Tuning a nanobody against a ubiquitin-like protein

The starting design is a 126-residue nanobody with no reliably predicted way of sitting on its target, a ubiquitin-like domain-containing protein from Chloroflexota. Every structure here, and every verdict on whether binding rises, falls or holds, is computed rather than measured.

Target sequence: MASIKVIIYDPTGSKKTPVELPGDVPMRRLIPALVSKMGLPTNQGANPITYRLDHRSSGKRLSDDESLADAGVQEDDILSLFPEVTAG

Starting nanobody: DVQLVESGGGLVQAGGSLRVSCAASGRTSDIRAMGWFRQAPGKEREFVAAIRWSSGSTYYADSVKGRFTISRDSAKNTVYLQMNSLKPEDTAVYYCAAAILVVEGVLSEAKSYDYWGQGTQVTVSS

Backbone model:
């Protein structure tokens, strides 16, 4: 139940947002909540946009089943948020 | 999921005090912040107070600063709102809310909260 404070880089890399996140929630639950609360689009027209987080210091893309704790994310780590538009 | 149940609402005279409580159950380990909102008849829901679960940092609407205090009991997964110096304008349904993540600077916005209680009525008579 430990919280992890991280810095989220938006898709452009220009906005850096501190966020307090639960360490034991899988990415499939955490990423949609994060996207919603940051006001990021979830569609480009009829095409859905999904997002992924990359853990900057490890160079890993976090998988849907991983939590931040599973991935070894530490306080003040940078996570980069990337959109993936699904071609219809 | 998280369930939130408010209690402690009631009728109180202006100048009086009342304490409302919100007990969380279910996946309470996911909670990172809890807050109170209120809605008077014919008005939009407005932010009252919030507390970050880990740090205990508190945030208040200007209209209640100095009169209301939010606190938590981590062992009971319960948040409290102590309301002092109550005014008729404080009359509203008070809603408890919980967030599973905290984006800095947005705890006063209802969209930051993932779970909501059913509300408890507070009525302040003059």
């Amino acid at each position: 139940m430990a919280s992890i404070k991280v810095i989220i880089y938006d898709p452009t890399g220009s906005k850096k947002t501190p966020v307090e996140l639960p360490g034991d929630v899988p990415m499939r639950r955490l990423i949609p909540a994060l996207v919603s609360k940051m006001g990021l689009p979830t569609n480009q027209g009829a095409n859905p946009i999904t997002y992924r987080l990359d853990h900057r210091s490890s160079g890993k893309r976090l998988s849907d089943d991983e939590s931040l704790a599973d991935a070894g994310v530490q306080e003040d780590d940078i996570l980069s948020l990337f959109p993936e538009v699904t071609a219809g | 999921d998280v369930q939130l149940v408010e209690s402690g609402g009631g009728l109180v005279q202006a100048g009086g005090s009342l304490r409302v409580s919100c007990a969380a159950s279910g996946r309470t380990s996911d909670i990172r912040a809890m807050g109170w909102f209120r809605q008077a008849p014919g008005k939009e829901r407005e932010f009252v107070a919030a507390i970050r679960w880990s740090s205990g940092s508190t945030y208040y609407a200007d209209s209640v600063k100095g009169r209301f205090t939010i606190s938590r009991d981590s062992a009971k997964n319960t948040v409290y709102l102590q309301m002092n110096s109550l005014k008729p304008e404080d009359t509203a349904v008070y809603y408890c809310a919980a967030a599973i993540l905290v984006v800095e600077g947005v705890l006063s916005e209802a969209k930051s909260y993932d779970y909501w209680g059913q509300g408890t009525q507070v009525t302040v008579s003059s």

Residues are numbered sequentially along each chain, without an antibody numbering scheme. All replacements are in the binder, and each step is made on the best design so far and compared with it.

1. Suppose L101M is introduced in CDR3: is binding predicted to drop? No, it is predicted to rise, and the replacement is kept. With leucine the complex is poorly defined, whereas M101 rests against the target's strand residues L21 and P22 and helix residues A33, L34 and K37. Methionine is longer and more flexible than leucine, which may help it fit this largely hydrophobic patch between strand and helix.

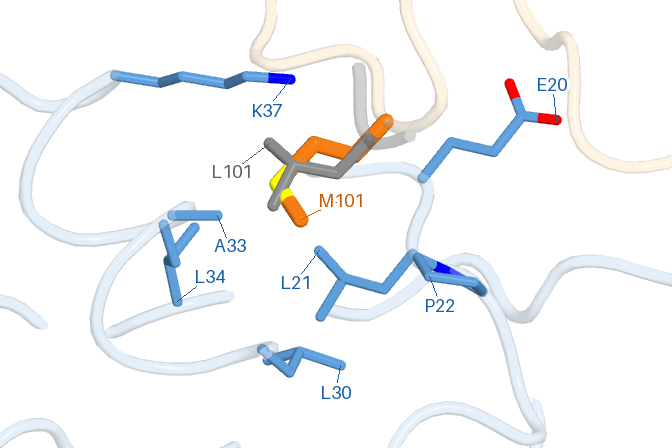
L101M, with the old side chain in gray, the new one in orange, and target residues including L21, P22, A33, L34 and K37 in blue. Throughout, dashed lines are the polar contacts of just the one model drawn; a bond that most other predictions lack is treated as absent in the text.

2. How would you characterise the effect of M101V? Predicted binding is impaired, so methionine stays. M101 touches both the strand and the helix of the target, but with valine the binder has no dependable placement. Valine is hydrophobic too, yet it is short and branches next to the backbone, so reach and shape seem to matter as well as oiliness.

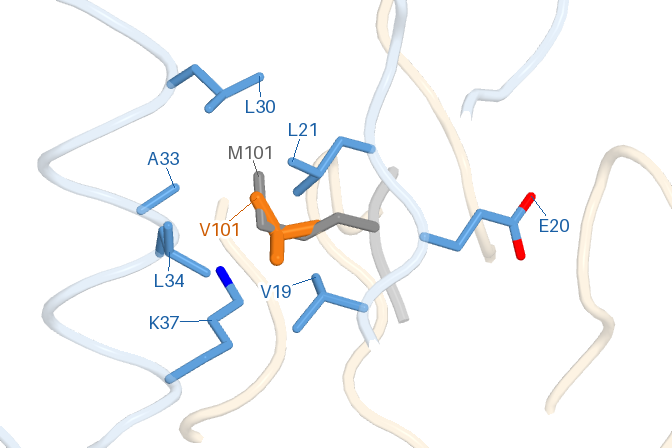
M101V beside target residues including L21, L30, A33, L34 and K37.

3. What do I100D, K111R and D114Y, all in CDR3, do to affinity? They greatly reduce the predicted affinity and are dropped. Beforehand, I100 grazes target P22 and K37, K111 brushes target S36, K37 and G39, and D114 forms a salt bridge with target K37. Afterwards no clear binding arrangement emerges. Losing that charge pair is a plausible cause, though this step cannot separate the three replacements.

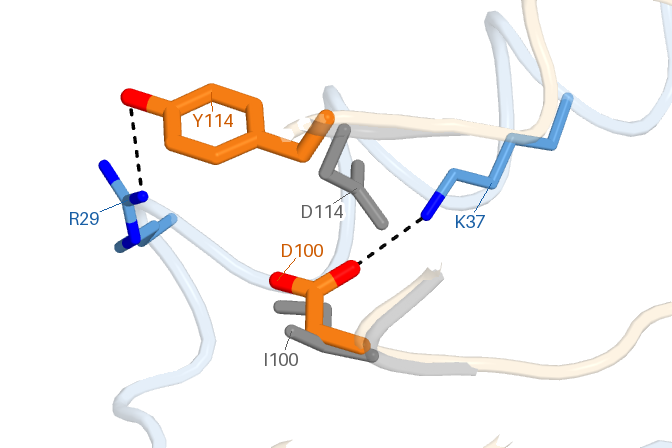
I100D and D114Y with target R29 and K37.

4. Could D30H, in CDR1, boost binding? No, predicted binding stays about level, and D30 is retained. The aspartate has no lasting contact with the target, while histidine hydrogen-bonds to target D24 and leans on target V25. The contacts do not explain why this brings no gain: a new hydrogen bond in a model need not mean a better design.

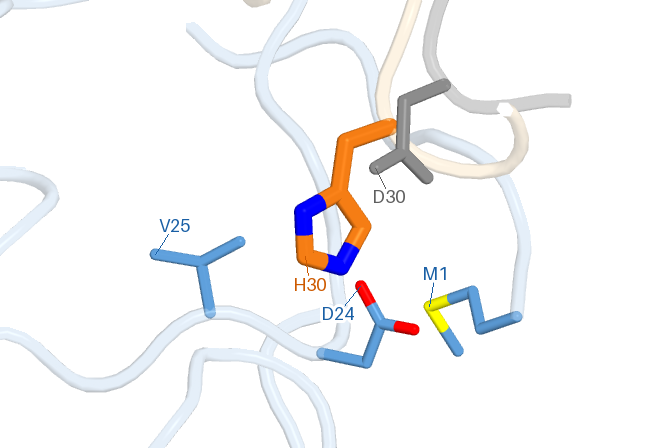
D30H with target M1, D24 and V25.

5. Compare the D114L variant with the best design so far: which is predicted to bind more tightly? The best design so far, by a wide margin, so D114 stays. Leucine has no charge to offer the amino group of target K37, and the modelled complex becomes uncertain. Here the CDR3 aspartate is replaced alone, which gives firmer grounds for thinking its salt bridge matters.

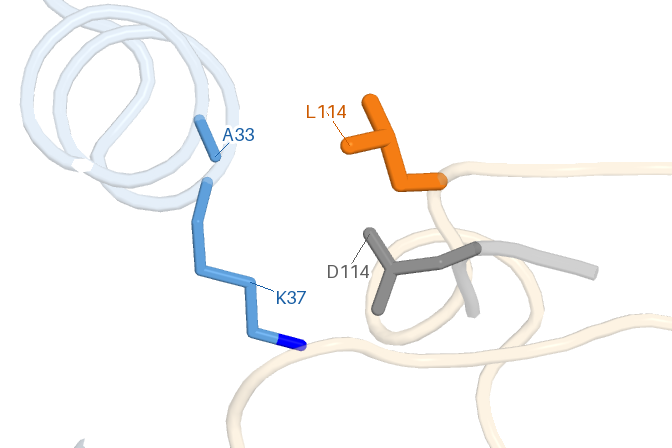
D114L with target A33 and K37.

6. Does E104I, in CDR3, improve recognition of the target? No, predicted recognition is far worse, and glutamate is kept. E104 lies against P18 on the target's strand and shares a backbone-to-backbone hydrogen bond with it; the isoleucine variant cannot be placed with confidence. Isoleucine has the same backbone groups, so that bond alone does not explain the loss. Perhaps glutamate's charge or shape helps hold the loop in position.

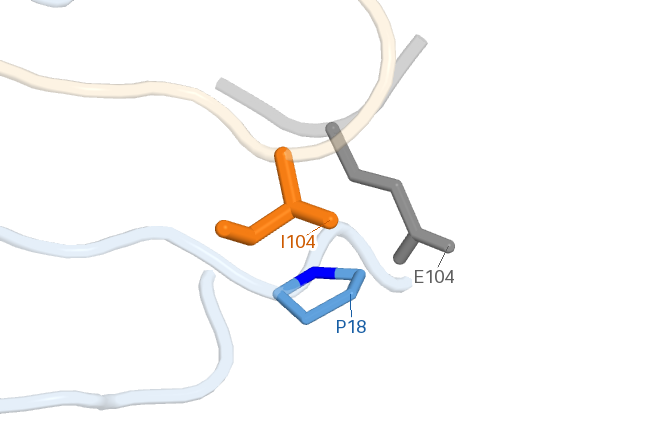
E104I with target P18.

7. If V103L, K111D and S112E go into CDR3 together, is binding predicted to fall? Yes, it is, and none is carried forward. V103 rests on target V19, K111 skims the end of the target's helix, and S112 makes a backbone hydrogen bond to target K37. The variant's position is unresolved. Leucine may crowd the strand, or the new acids may disturb the loop, but in either case negative charge near a target lysine is no guarantee of a gain.

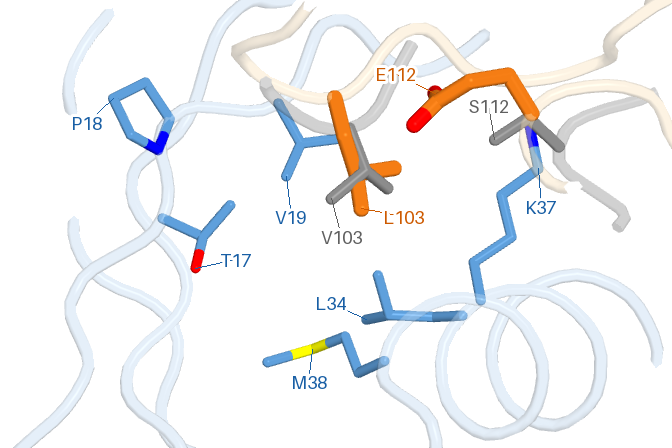
V103L and S112E with target residues including V19, L34, K37 and M38.

8. How would you describe binding after R52Y, in CDR2? It is predicted to be weaker, so arginine remains. R52 forms a salt bridge with E20 on the target's strand, and with tyrosine no trustworthy complex emerges. Tyrosine is large and can donate a hydrogen bond, but it is neutral, which suggests that this acidic spot on the target prefers a positive partner.

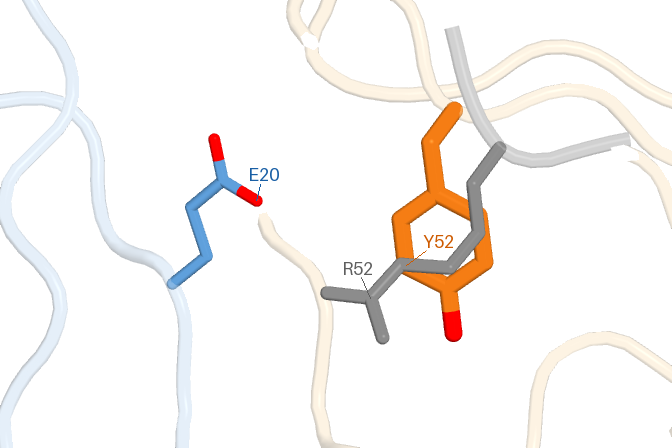
R52Y with target E20.

9. A simple question: what does S29Y, in CDR1, do to affinity? It leaves the predicted affinity roughly where it is, and serine stays. S29 only brushes target M1, and tyrosine only brushes target D24. The position appears to lie on the rim of the interface, where an aromatic ring finds little surface to bury itself against.

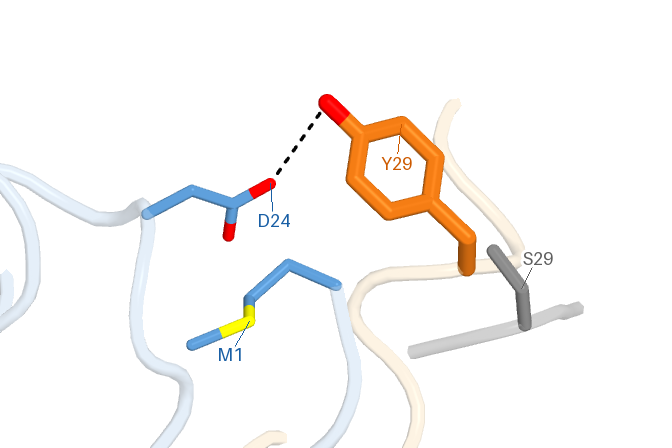
S29Y with target M1 and D24.

10. Could M101E, V102K and E104Y together strengthen binding? No, they are predicted to weaken it severely, and all are discarded. In the best design so far, M101 covers the hydrophobic patch while V102 and E104 pair their backbones with target E20 and P18, much like a neighbouring strand. The variant has no well-defined fit. A charge on that patch is probably costly, though the other two CDR3 replacements may contribute.

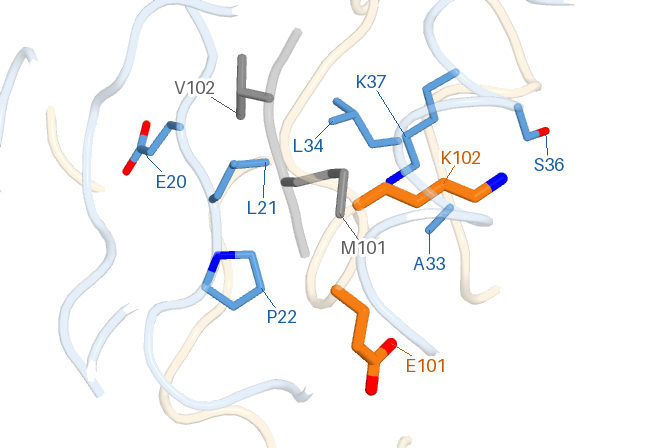
M101E and V102K, with the variant laid onto the earlier design's pose, beside target residues including E20, L21, L34 and K37.

11. Which is expected to hold the target more tightly, the best design so far or a variant with D30S, E104V and S112E? The best design so far is well ahead in the prediction and stands unchanged. D30 has no stable contact to lose, but E104 meets target P18 and S112 meets target K37, and the variant cannot be reliably positioned. Valine branches like the isoleucine of step 6, making E104V a suspect, although S112E also appears in an earlier setback.

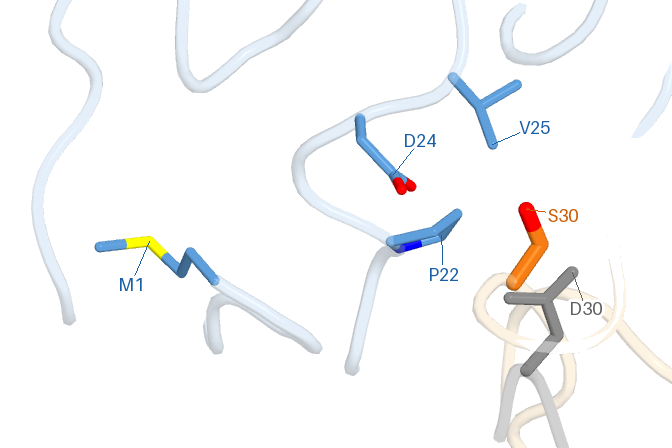
D30S with target M1, P22, D24 and V25.

12. Does D114R give better recognition of the target? No, computed recognition worsens sharply, and aspartate is retained. The salt-bridge partner of target K37 becomes a positive residue that may repel it, and the binder's placement turns doubtful. Since neutral leucine also fares very badly here, the simplest reading is that the missing negative charge matters most.

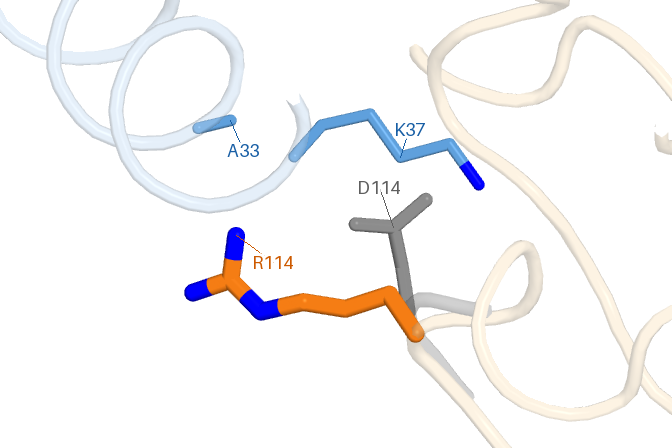
D114R with target A33 and K37.

13. Assume R32P is made in CDR1: is binding predicted to drop? Yes, it is, so R32 stays. Arginine lies against S3 and E20, both in strands of the target. Proline keeps the contact with target E20 but loses the one with target S3. Its small ring may lack the reach to span both, and it may also constrain the loop's backbone.

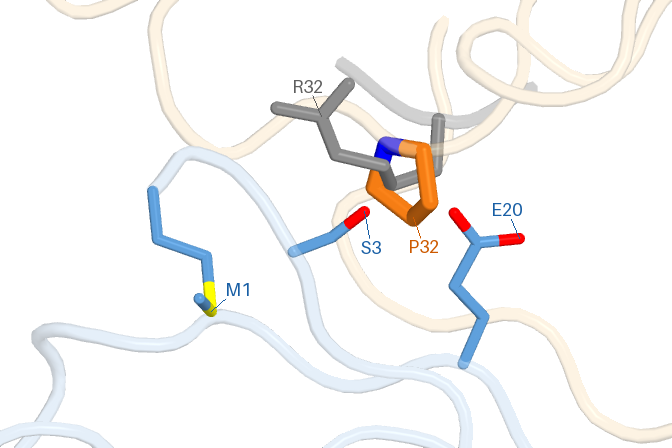
R32P with target M1, S3 and E20.

14. How would you sum up the effect of D30N? Predicted binding is essentially unchanged, and the replacement is not adopted. Where aspartate makes no persistent contact, its neutral counterpart makes glancing ones with target P22, D24 and V25. Together with the histidine result, this suggests a tolerant CDR1 position whose charge counts for little.

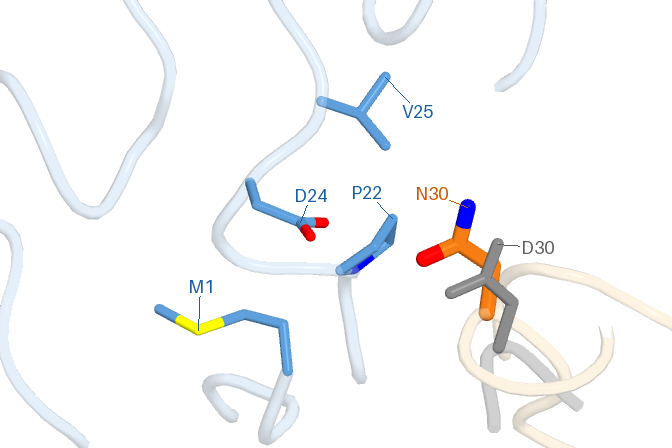
D30N with target M1, P22, D24 and V25.

15. What happens to affinity with S29F, R32K and M101T? It is predicted to fall steeply, and all three are set aside. S29 hardly meets target M1, but R32 rests on target S3 and E20, and M101 sits between the target's strand and helix. No convincing arrangement is found for the variant. Threonine is short and branched like the valine of step 2, and polar besides, so it is a likely contributor, though its share cannot be isolated.

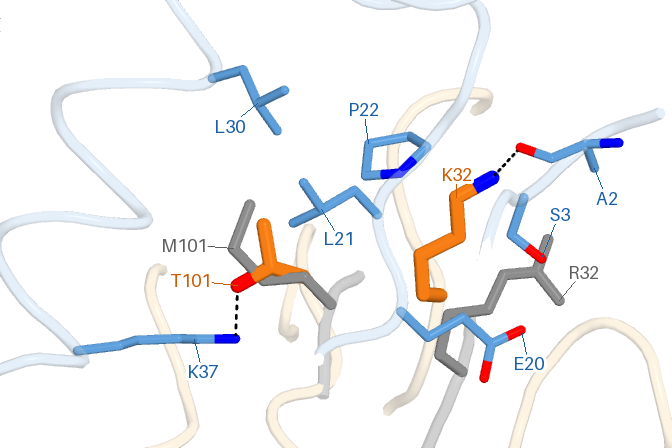
M101T and R32K with target residues including S3, E20, L21, P22 and K37.

16. Might R32Q boost binding? No, it is predicted to reduce it, and arginine again remains. The packing of R32 against target S3 and E20 gives way to an ill-defined complex. Glutamine does not restrict the backbone as proline does, so the two results together point to arginine's length, its charge, or both.

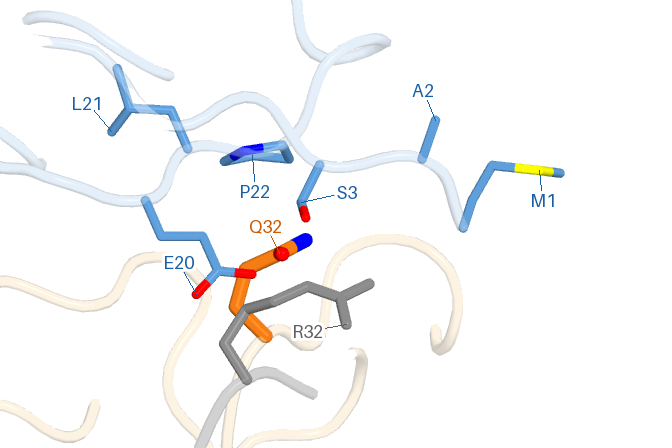
R32Q with target residues including S3, E20, L21 and P22.

17. Set the I100G variant beside the best design so far: which is predicted to bind more tightly? The variant, by a large margin, and G100 is carried forward. Isoleucine and glycine alike only graze target P22 and K37, and binder R32 even loses its packing on target S3, so the contacts do not account for the gain. Possibly glycine's small size and backbone freedom let CDR3 settle more comfortably around the neighbouring M101.

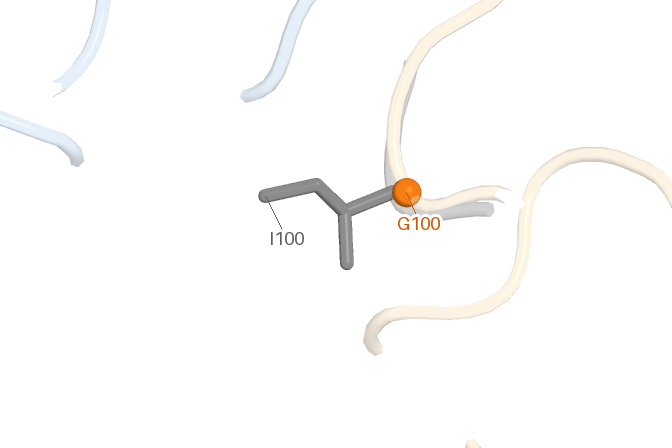
I100G, with no target residue close enough to be drawn.

18. Do S54N, K111R and S112L together improve recognition? Yes, predicted recognition improves, and all three are kept. In CDR2, S54 scarcely reaches target K5 and E20, whereas the longer asparagine hydrogen-bonds to target S3 and E20. In CDR3, R111 exchanges lysine's faint contacts with target S36 through G39 for a hydrogen bond to the backbone of target K37. L112 keeps serine's backbone hydrogen bond to that lysine and adds packing against it. Elsewhere, binder V102 gains packing on target E20, while binder R32 and M101 lose theirs on target E20 and P22, respectively. No single replacement can take the credit.

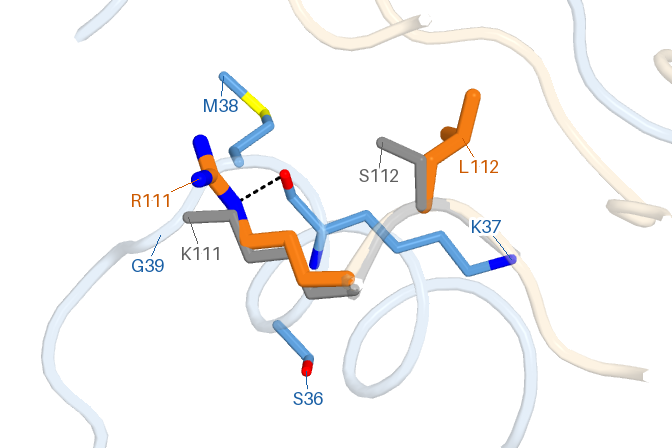
K111R and S112L with target S36, K37, M38 and G39.

The best design overall comes from step 18 and carries S54N, I100G, L101M, K111R and S112L. It is predicted to bind far better than the starting design, and its interface is modelled with confidence.

Final nanobody: DVQLVESGGGLVQAGGSLRVSCAASGRTSDIRAMGWFRQAPGKEREFVAAIRWNSGSTYYADSVKGRFTISRDSAKNTVYLQMNSLKPEDTAVYYCAAAGMVVEGVLSEARLYDYWGQGTQVTVSS

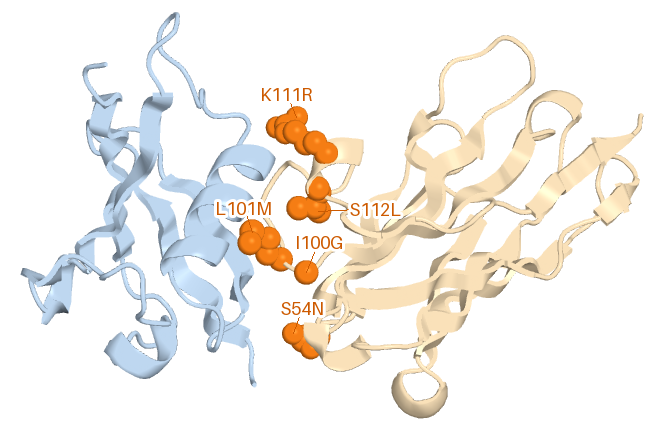
The whole final complex, with the target in pale blue, the binder in pale orange, and the side chains that differ from the start as orange spheres.

What, then, does this target want from a binder? The predictions favor a CDR3 that engages its strand and helix together. Position 101 does best with a long, flexible hydrophobic side chain, methionine, against target L21, A33, L34 and K37, and glycine is strongly preferred to isoleucine beside it at 100. Binder V102 and E104 pair their backbones with target E20 and P18, while V103 between them rests on target V19 and M38.

Around that core, the predictions favor complementary charges: aspartate at 114 for target K37, and arginine at 52 for target E20. Arginine is also preferred at 32, where in the final model it hydrogen-bonds to target S3 and lies against target L21 and P22. Binder N54, R111 and L112 are favored as a group, adding hydrogen bonds and packing around target S3, E20 and K37.

The predictions argue against short or polar side chains at 101, neutral or positive ones at 114, branched hydrophobic ones at 104, and giving up the arginine at 32 or 52. Acids at 100, 111 and 112 look unpromising too, although they, like the polar residues at 101, are tested only in combination. At 29 and 30, the single replacements tried make little predicted difference.